Engineer: The target is the YbjN domain-containing protein from Thermus: QYRLEMAGLKKVWLAMDFCQERCEVLALSAGFTLEGPADLDLANAWNKDHRFSRAYVDEEGNIWLESELDLSGGVSLGAVRAFLELFRDHSLPDFMAHIGFEP

The starting binder is a nanobody, numbered sequentially along its chain: QVQLQESGGGLVQAGGSLRLSCAASGTIVSINAMGWYRQAPGKQREWVAGILRSGSTSYADFVKGRFTISRDNAKNTVFLQMNSLKPEDTAVYYCNRRFKALDEPYGPWGKGTQVTVSS

A model of the two together, with the target as the first chain:
Amino acid sequence: QYRLEMAGLKKVWLAMDFCQERCEVLALSAGFTLEGPADLDLANAWNKDHRFSRAYVDEEGNIWLESELDLSGGVSLGAVRAFLELFRDHSLPDFMAHIGFEP
Amino acid sequence: QVQLQESGGGLVQAGGSLRLSCAASGTIVSINAMGWYRQAPGKQREWVAGILRSGSTSYADFVKGRFTISRDNAKNTVFLQMNSLKPEDTAVYYCNRRFKALDEPYGPWGKGTQVTVSS
């Protein structure tokens, strides 16, 4: 798991999963927390209106934005770049505006 | 760096009311979800109320029905109307953003405003 800086956040996580001879999944995630009760409706509203990422609330009440790219069929470097750029330039900034967080 | 300044606290008898204000320079209130928090001596800070950019509000179980959070985005200000105050509400009250990035601090806190409720 690797730490990236994106869209004003110091901690965006890049992970590779299901690694035997090759890793099959590339994942990006960023987490946000609050004191007090979690807002499941906020996560659901995101998922209803946005493609290419998902939001969820974990057991500790943190809200996460995640996106995954399936590598198992083989992908170009261009597809990987597009995946990273979509999260950096659109999904993450739009999600931060959605929840009302300015980095 | 934008700073938060809480005001409106004071000494009040049980059953009384106070209106707290949180003023900020810049746009922090207008573009962020905001919250009120409180800390009594020897206790951890706890969340009291929150307001989303949409205007949707939420409250801790202990304050439902007695407090109302609101905001004025043109003045970059968030408010907490506190009614039916109890001695248990005695604390320093702070405002800040509702969300923070995971594993990062909330950022700077203001000095807070003292609320003291006598019996």

Analyst: Every structure and binding effect discussed here is computed rather than measured.

Engineer: Is the first replacement, R53L, bad news for binding?

Analyst: Yes, predicted binding suffers badly, so the starting design remains our reference. In CDR2, R53 hydrogen-bonds to the backbone of target A97 and rests against G100. Leucine cannot donate that bond and only grazes target A97 and H98. Binder N32 and A33 also lose hydrogen bonds, suggesting that the arginine helps seat CDR1.

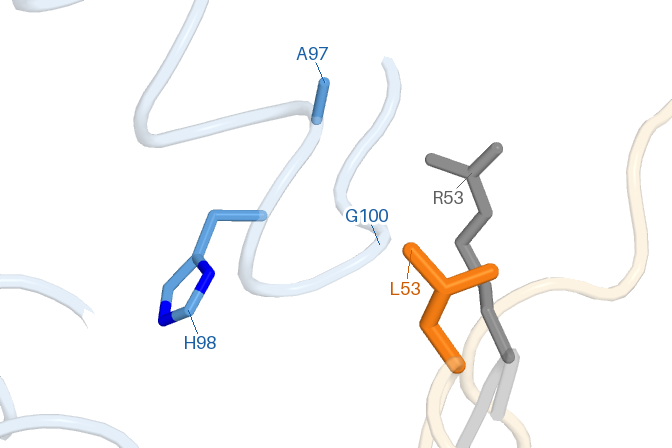
R53L near target A97, H98 and G100, with the old side chain gray, the new one orange and target residues blue. In every panel, a dashed line is a polar contact in that particular model; the text goes by what most predictions agree on, which may be fewer bonds.

Engineer: Is I31Q+F99W worse at binding than the reference?

Analyst: Yes, it is predicted to be worse. In CDR3, tryptophan keeps the phenylalanine's hydrophobic partners, adds target F32 and T33, and hydrogen-bonds to the backbone of I99. However, Q31 in CDR1 loses isoleucine's contact with target E102, and binder R97 loses its bond there, although T27 and N32 gain new ones. Neither replacement can be blamed alone.

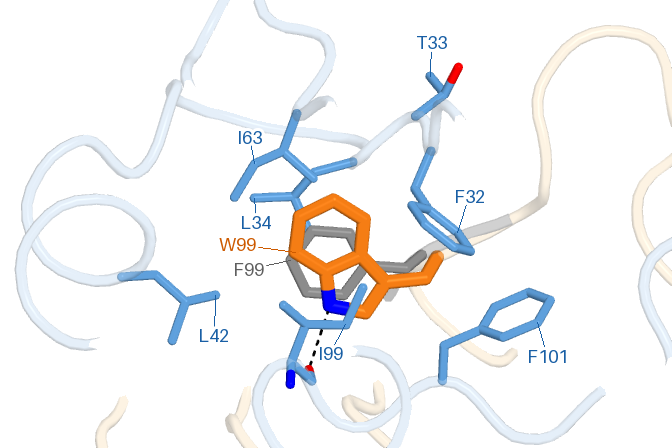
F99W among target F32, T33, L34, L42, I63, I99 and F101.

Engineer: Describe the binding consequence of L102F.

Analyst: Improvement, as predicted, and this becomes the reference. This CDR3 position keeps its backbone bond to target G31 and its contact with W64, while trading T33 for W13 and N62. Binder D103 also gains a salt bridge and a backbone hydrogen bond to target K11. The ring plausibly suits the tryptophan-lined patch and helps position its neighbor.

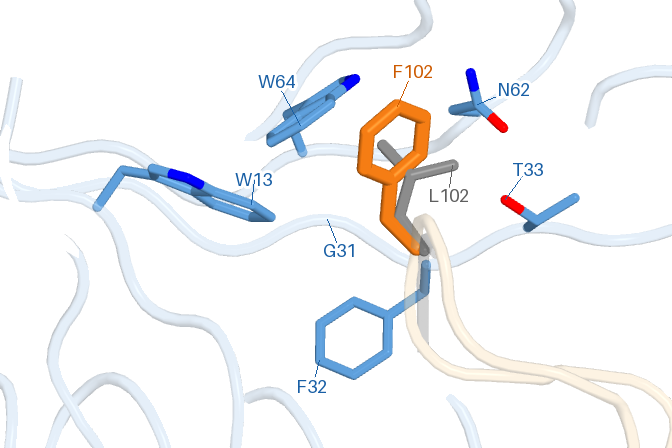
L102F with target W13, G31, T33, N62 and W64.

Engineer: Say we put A33G+K100R into the binder. Gain, loss, or no real change?

Analyst: A large predicted loss. Position 33 in CDR1 keeps its backbone bond to target G100, and position 100 in CDR3 keeps its hold on target T33. Only binder Y37's contact with target E35 disappears, so the contacts do little to explain the drop.

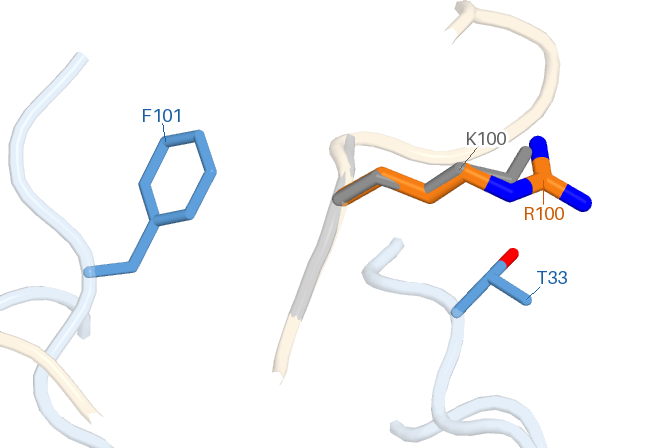
K100R beside target T33 and F101.

Engineer: Real talk, is I28T bad news for binding?

Analyst: No, the prediction is neutral, and the reference stays. I28 in CDR1 has no lasting contact with the target, and threonine merely brushes target E102. Binder N32 gains a hydrogen bond to that glutamate, while R53 loses contact with target G100. Position 28 appears peripheral.

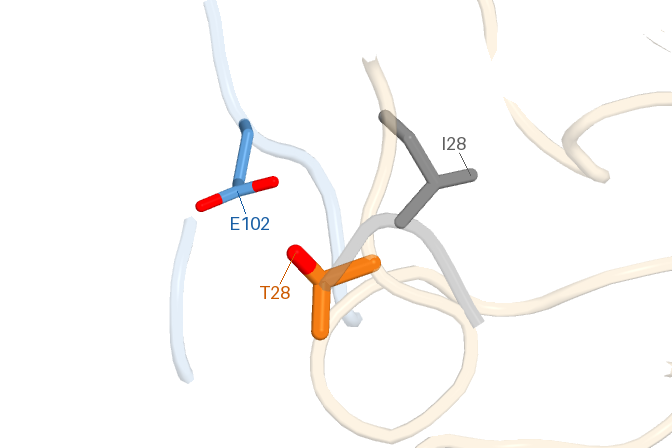
I28T near target E102.

Engineer: Does A33D+D103E bind worse than the reference?

Analyst: Yes, far worse in the prediction. Binder D33 keeps the backbone bond to target G100 and now presses against it. E103 keeps the negative charge but loses both the salt bridge and the hydrogen bond to target K11. The longer acid may fit poorly, or a charge at 33 may be costly; this step cannot separate them.

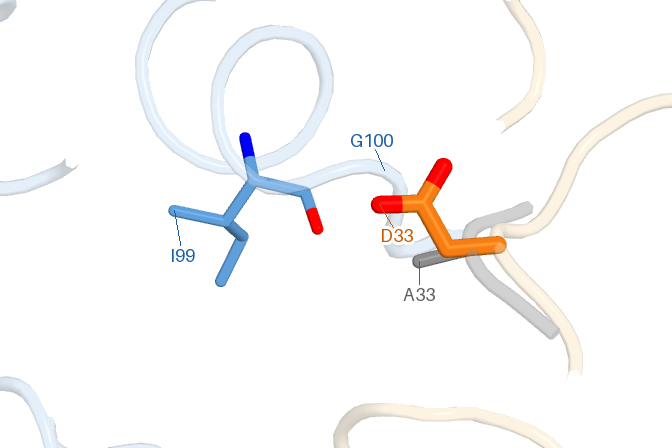
A33D beside target I99 and G100.

Engineer: What does L52N+F102L do to binding?

Analyst: Decline is the prediction. N52 in CDR2 forms a hydrogen bond to target D39, which leucine hardly reaches. Meanwhile, returning binder position 102 to leucine gives up target W13, and the salt bridge from binder D103 to target K11 breaks. Undoing the earlier gain could account for the result, leaving the value of N52 unknown.

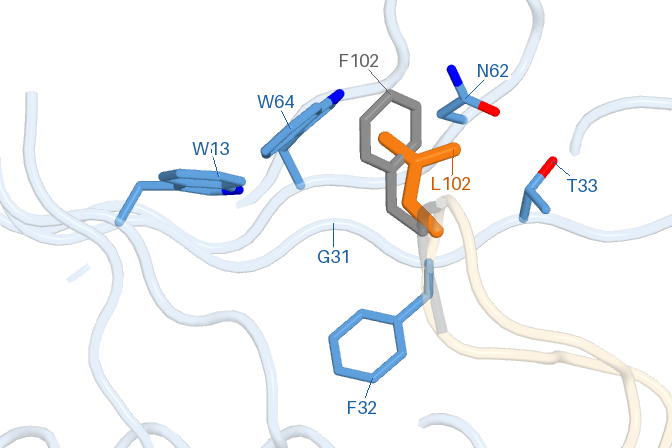
F102L with target W13, G31, T33, N62 and W64.

Engineer: Suppose we make Y106F. Gain, loss, or no real change?

Analyst: A predicted loss. Y106 in CDR3 lies against target E35, whereas phenylalanine only skims T33 and E35. Binder R97 also loses contact with target F101, and binder F102 with target W13. Only a hydroxyl is removed, so that group probably helps hold the ring against this polar spot.

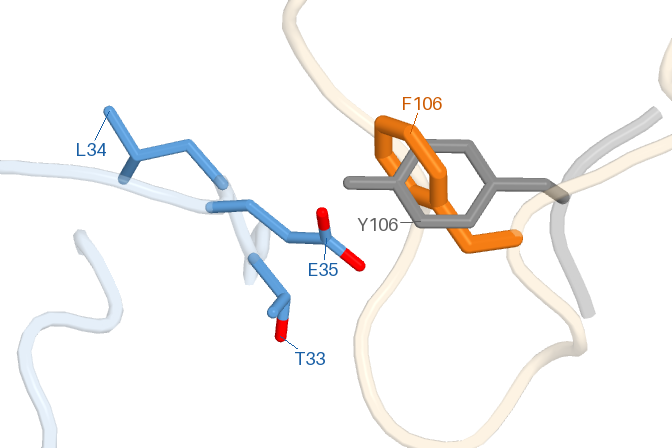
Y106F near target T33, L34 and E35.

Engineer: Is P105G+Y106L bad news?

Analyst: Yes, modelled binding suffers greatly. Leucine still meets target E35, and neither residue at CDR3 position 105 steadily touches the target. The losses lie elsewhere, including binder D103's backbone bond to target K11. Exchanging rigid proline for flexible glycine may loosen the loop, though losing tyrosine could contribute too.

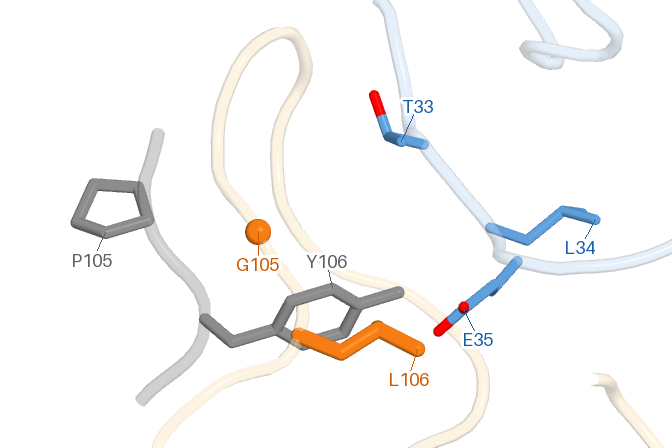
P105G+Y106L with target T33, L34 and E35.

Engineer: Is R53Y+R97F a weaker binder than the reference?

Analyst: Yes, it is predicted to be much weaker. Y53 leans on target H98 but lacks the bond to A97. In CDR3, R97 touches target F101 and bonds to the backbone of E102, whereas F97 makes no stable contact. Both arginines seem suited to reaching backbone oxygens, though their separate shares are unresolved.

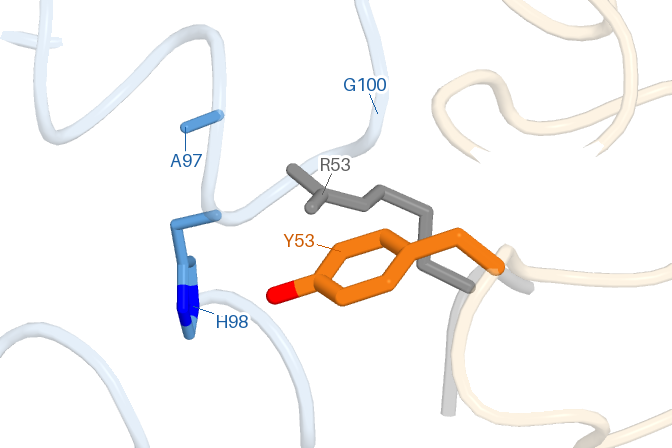
R53Y near target A97, H98 and G100.

Engineer: Give me a verdict on the effect of N32H+R98E.

Analyst: Decline, in computed binding. H32 in CDR1 sits against target F101 and E102 but loses asparagine's bond to the E102 backbone. E98 in CDR3 retains contact with target L34 and loses the bond to the E35 backbone. An acid near target E35 may be repelled, but the histidine could also be responsible.

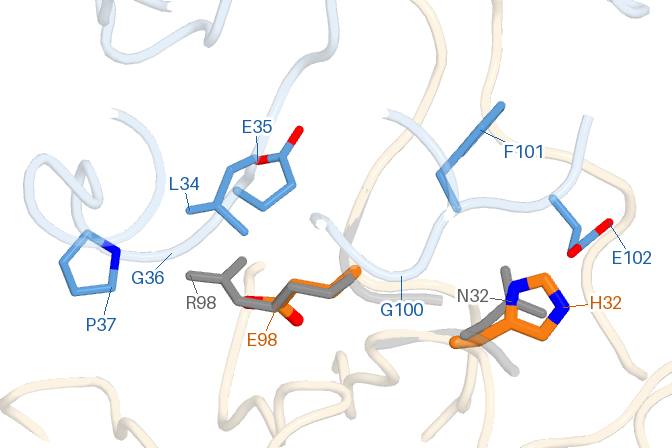
N32H+R98E with target L34, E35, F101 and E102.

Engineer: Say we introduce D103W. Gain, loss, or no real change?

Analyst: A large loss is predicted. Tryptophan lies against target K11 but forfeits aspartate's salt bridge and backbone hydrogen bond to it. Binder F102 also loses target W13. Bulk is apparently no substitute for a well-placed charge pair.

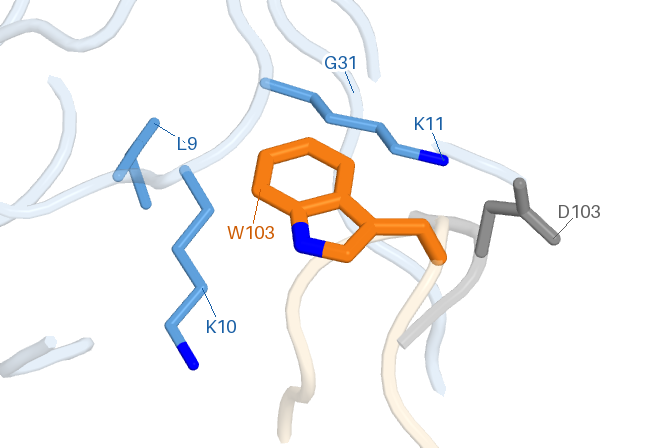
D103W near target L9, K10, K11 and G31.

Engineer: Does L52I+K100L spell bad news for binding?

Analyst: Yes, predicted binding falls sharply. Binder position 52 stays at the fringe of target D39 and L42. L100 keeps the backbone bond to target T33 but no longer nestles against it as lysine does. In CDR1, I31 loses its contact, and N32 and A33 lose hydrogen bonds. That suggests a shift in seating, which either replacement might cause.

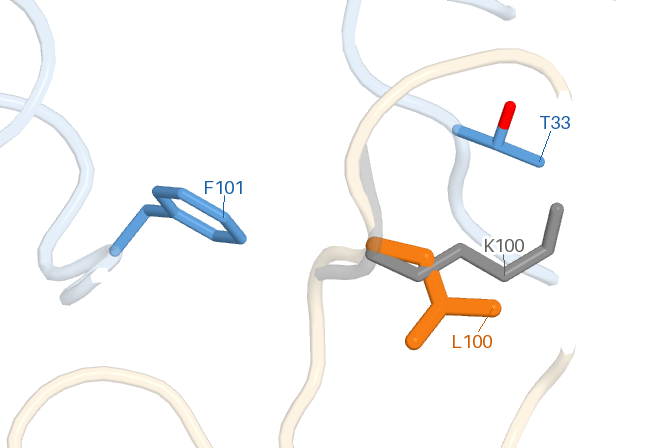
K100L beside target T33 and F101.

Engineer: Is A33Q+R53H worse at binding than the reference?

Analyst: Yes, it is computed to be worse. Binder Q33 touches target G100 without alanine's backbone bond. H53 bonds to the backbone of target H98 instead of A97, while binder I31 and N32 lose their contacts with target E102. The new contacts apparently fail to compensate, and neither replacement is isolated.

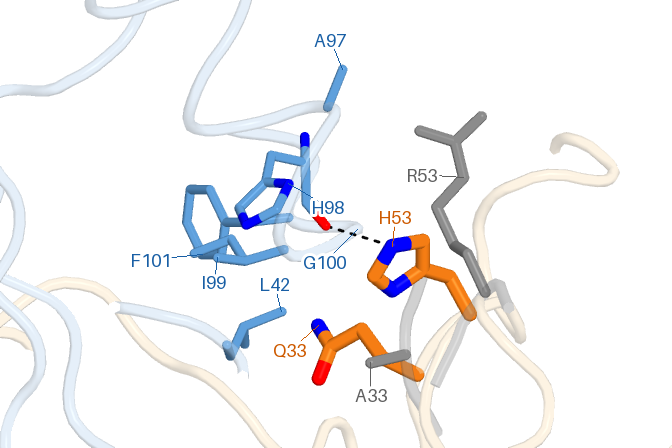
A33Q+R53H with target A97, H98, I99 and G100.

Engineer: How would you sum up I28T+R98L?

Analyst: Improvement in predicted binding, making this the reference. L98 keeps contact with target L34 while giving up arginine's bond to the E35 backbone. T28 again brushes target E102, and binder N32 again gains a bond to it. Since I28T alone is neutral, R98L probably drives the gain, perhaps because a nonpolar side chain better suits target L34. Cooperation between the two remains possible.

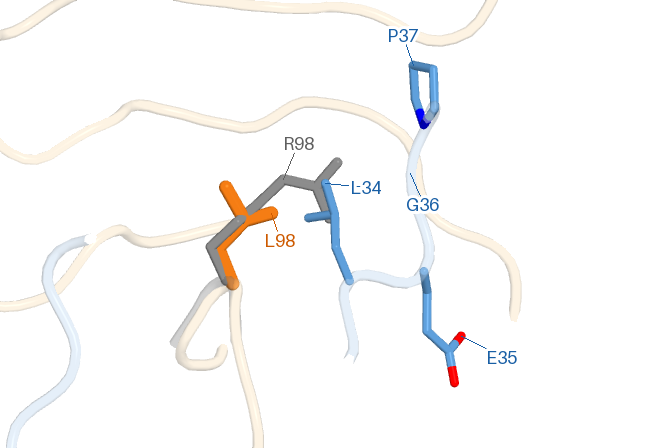
R98L beside target L34, E35, G36 and P37.

Engineer: Say we now make F102L. Gain, loss, or no real change?

Analyst: A predicted loss, so phenylalanine stays. Both residues bond to the backbone of target G31 and contact G31, N62 and W64. With leucine, however, binder D103 again loses its salt bridge to target K11. Target W13 is not a contact in this reference, so supporting that bridge is the more consistent explanation for the ring's benefit.

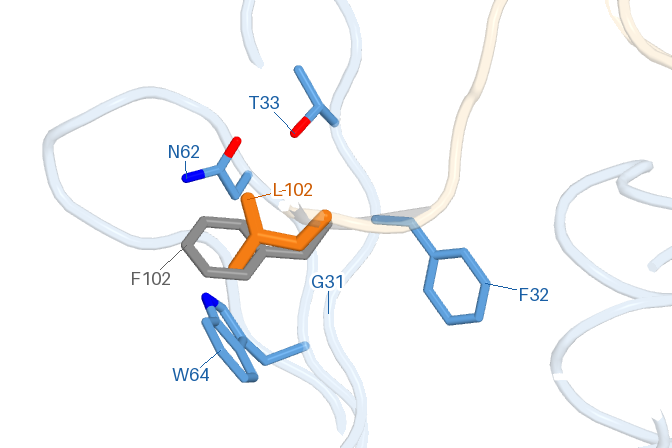
F102L with target G31, F32, T33, N62 and W64.

Engineer: Which design comes out best overall?

Analyst: The one carrying I28T+R98L+L102F. It is predicted to bind far better than the start, with a confidently modelled interface.

Its sequence is: QVQLQESGGGLVQAGGSLRLSCAASGTTVSINAMGWYRQAPGKQREWVAGILRSGSTSYADFVKGRFTISRDNAKNTVFLQMNSLKPEDTAVYYCNRLFKAFDEPYGPWGKGTQVTVSS

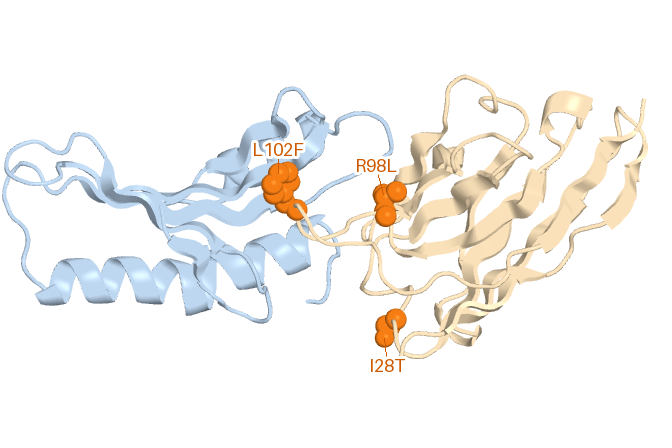
The final complex, with the target pale blue, the binder pale orange and side chains differing from the start as orange spheres.

Engineer: What does this target want from a binder?

Analyst: The predictions favor a CDR3 whose backbone pairs with target T33 and G31 through positions 100 and 102. Hydrophobic binder side chains surround that pairing: L98 against target L34, F99 among target L34, L42, I63 and I99, and F102 beside target N62 and W64. A short acid at binder 103 suits target K11, which binder E104 also engages in the final design. Binder Y106 and framework W47 cover target E35.

Along the target's A97 to E102 stretch, the predictions favor hydrogen bonds to its backbone, supplied by binder N32, A33, R53 and R97.

They argue most directly against leucine at binder 53 or 102, tryptophan at 103, and removing the hydroxyl at 106. Replacements at 33, 97, 99, 100 and 105, and an acid at 98, fare poorly too, but appear only in pairs, so those warnings are less certain. Overall, the predictions favor improving hydrophobic fit while preserving the backbone pairing and the salt bridge to target K11.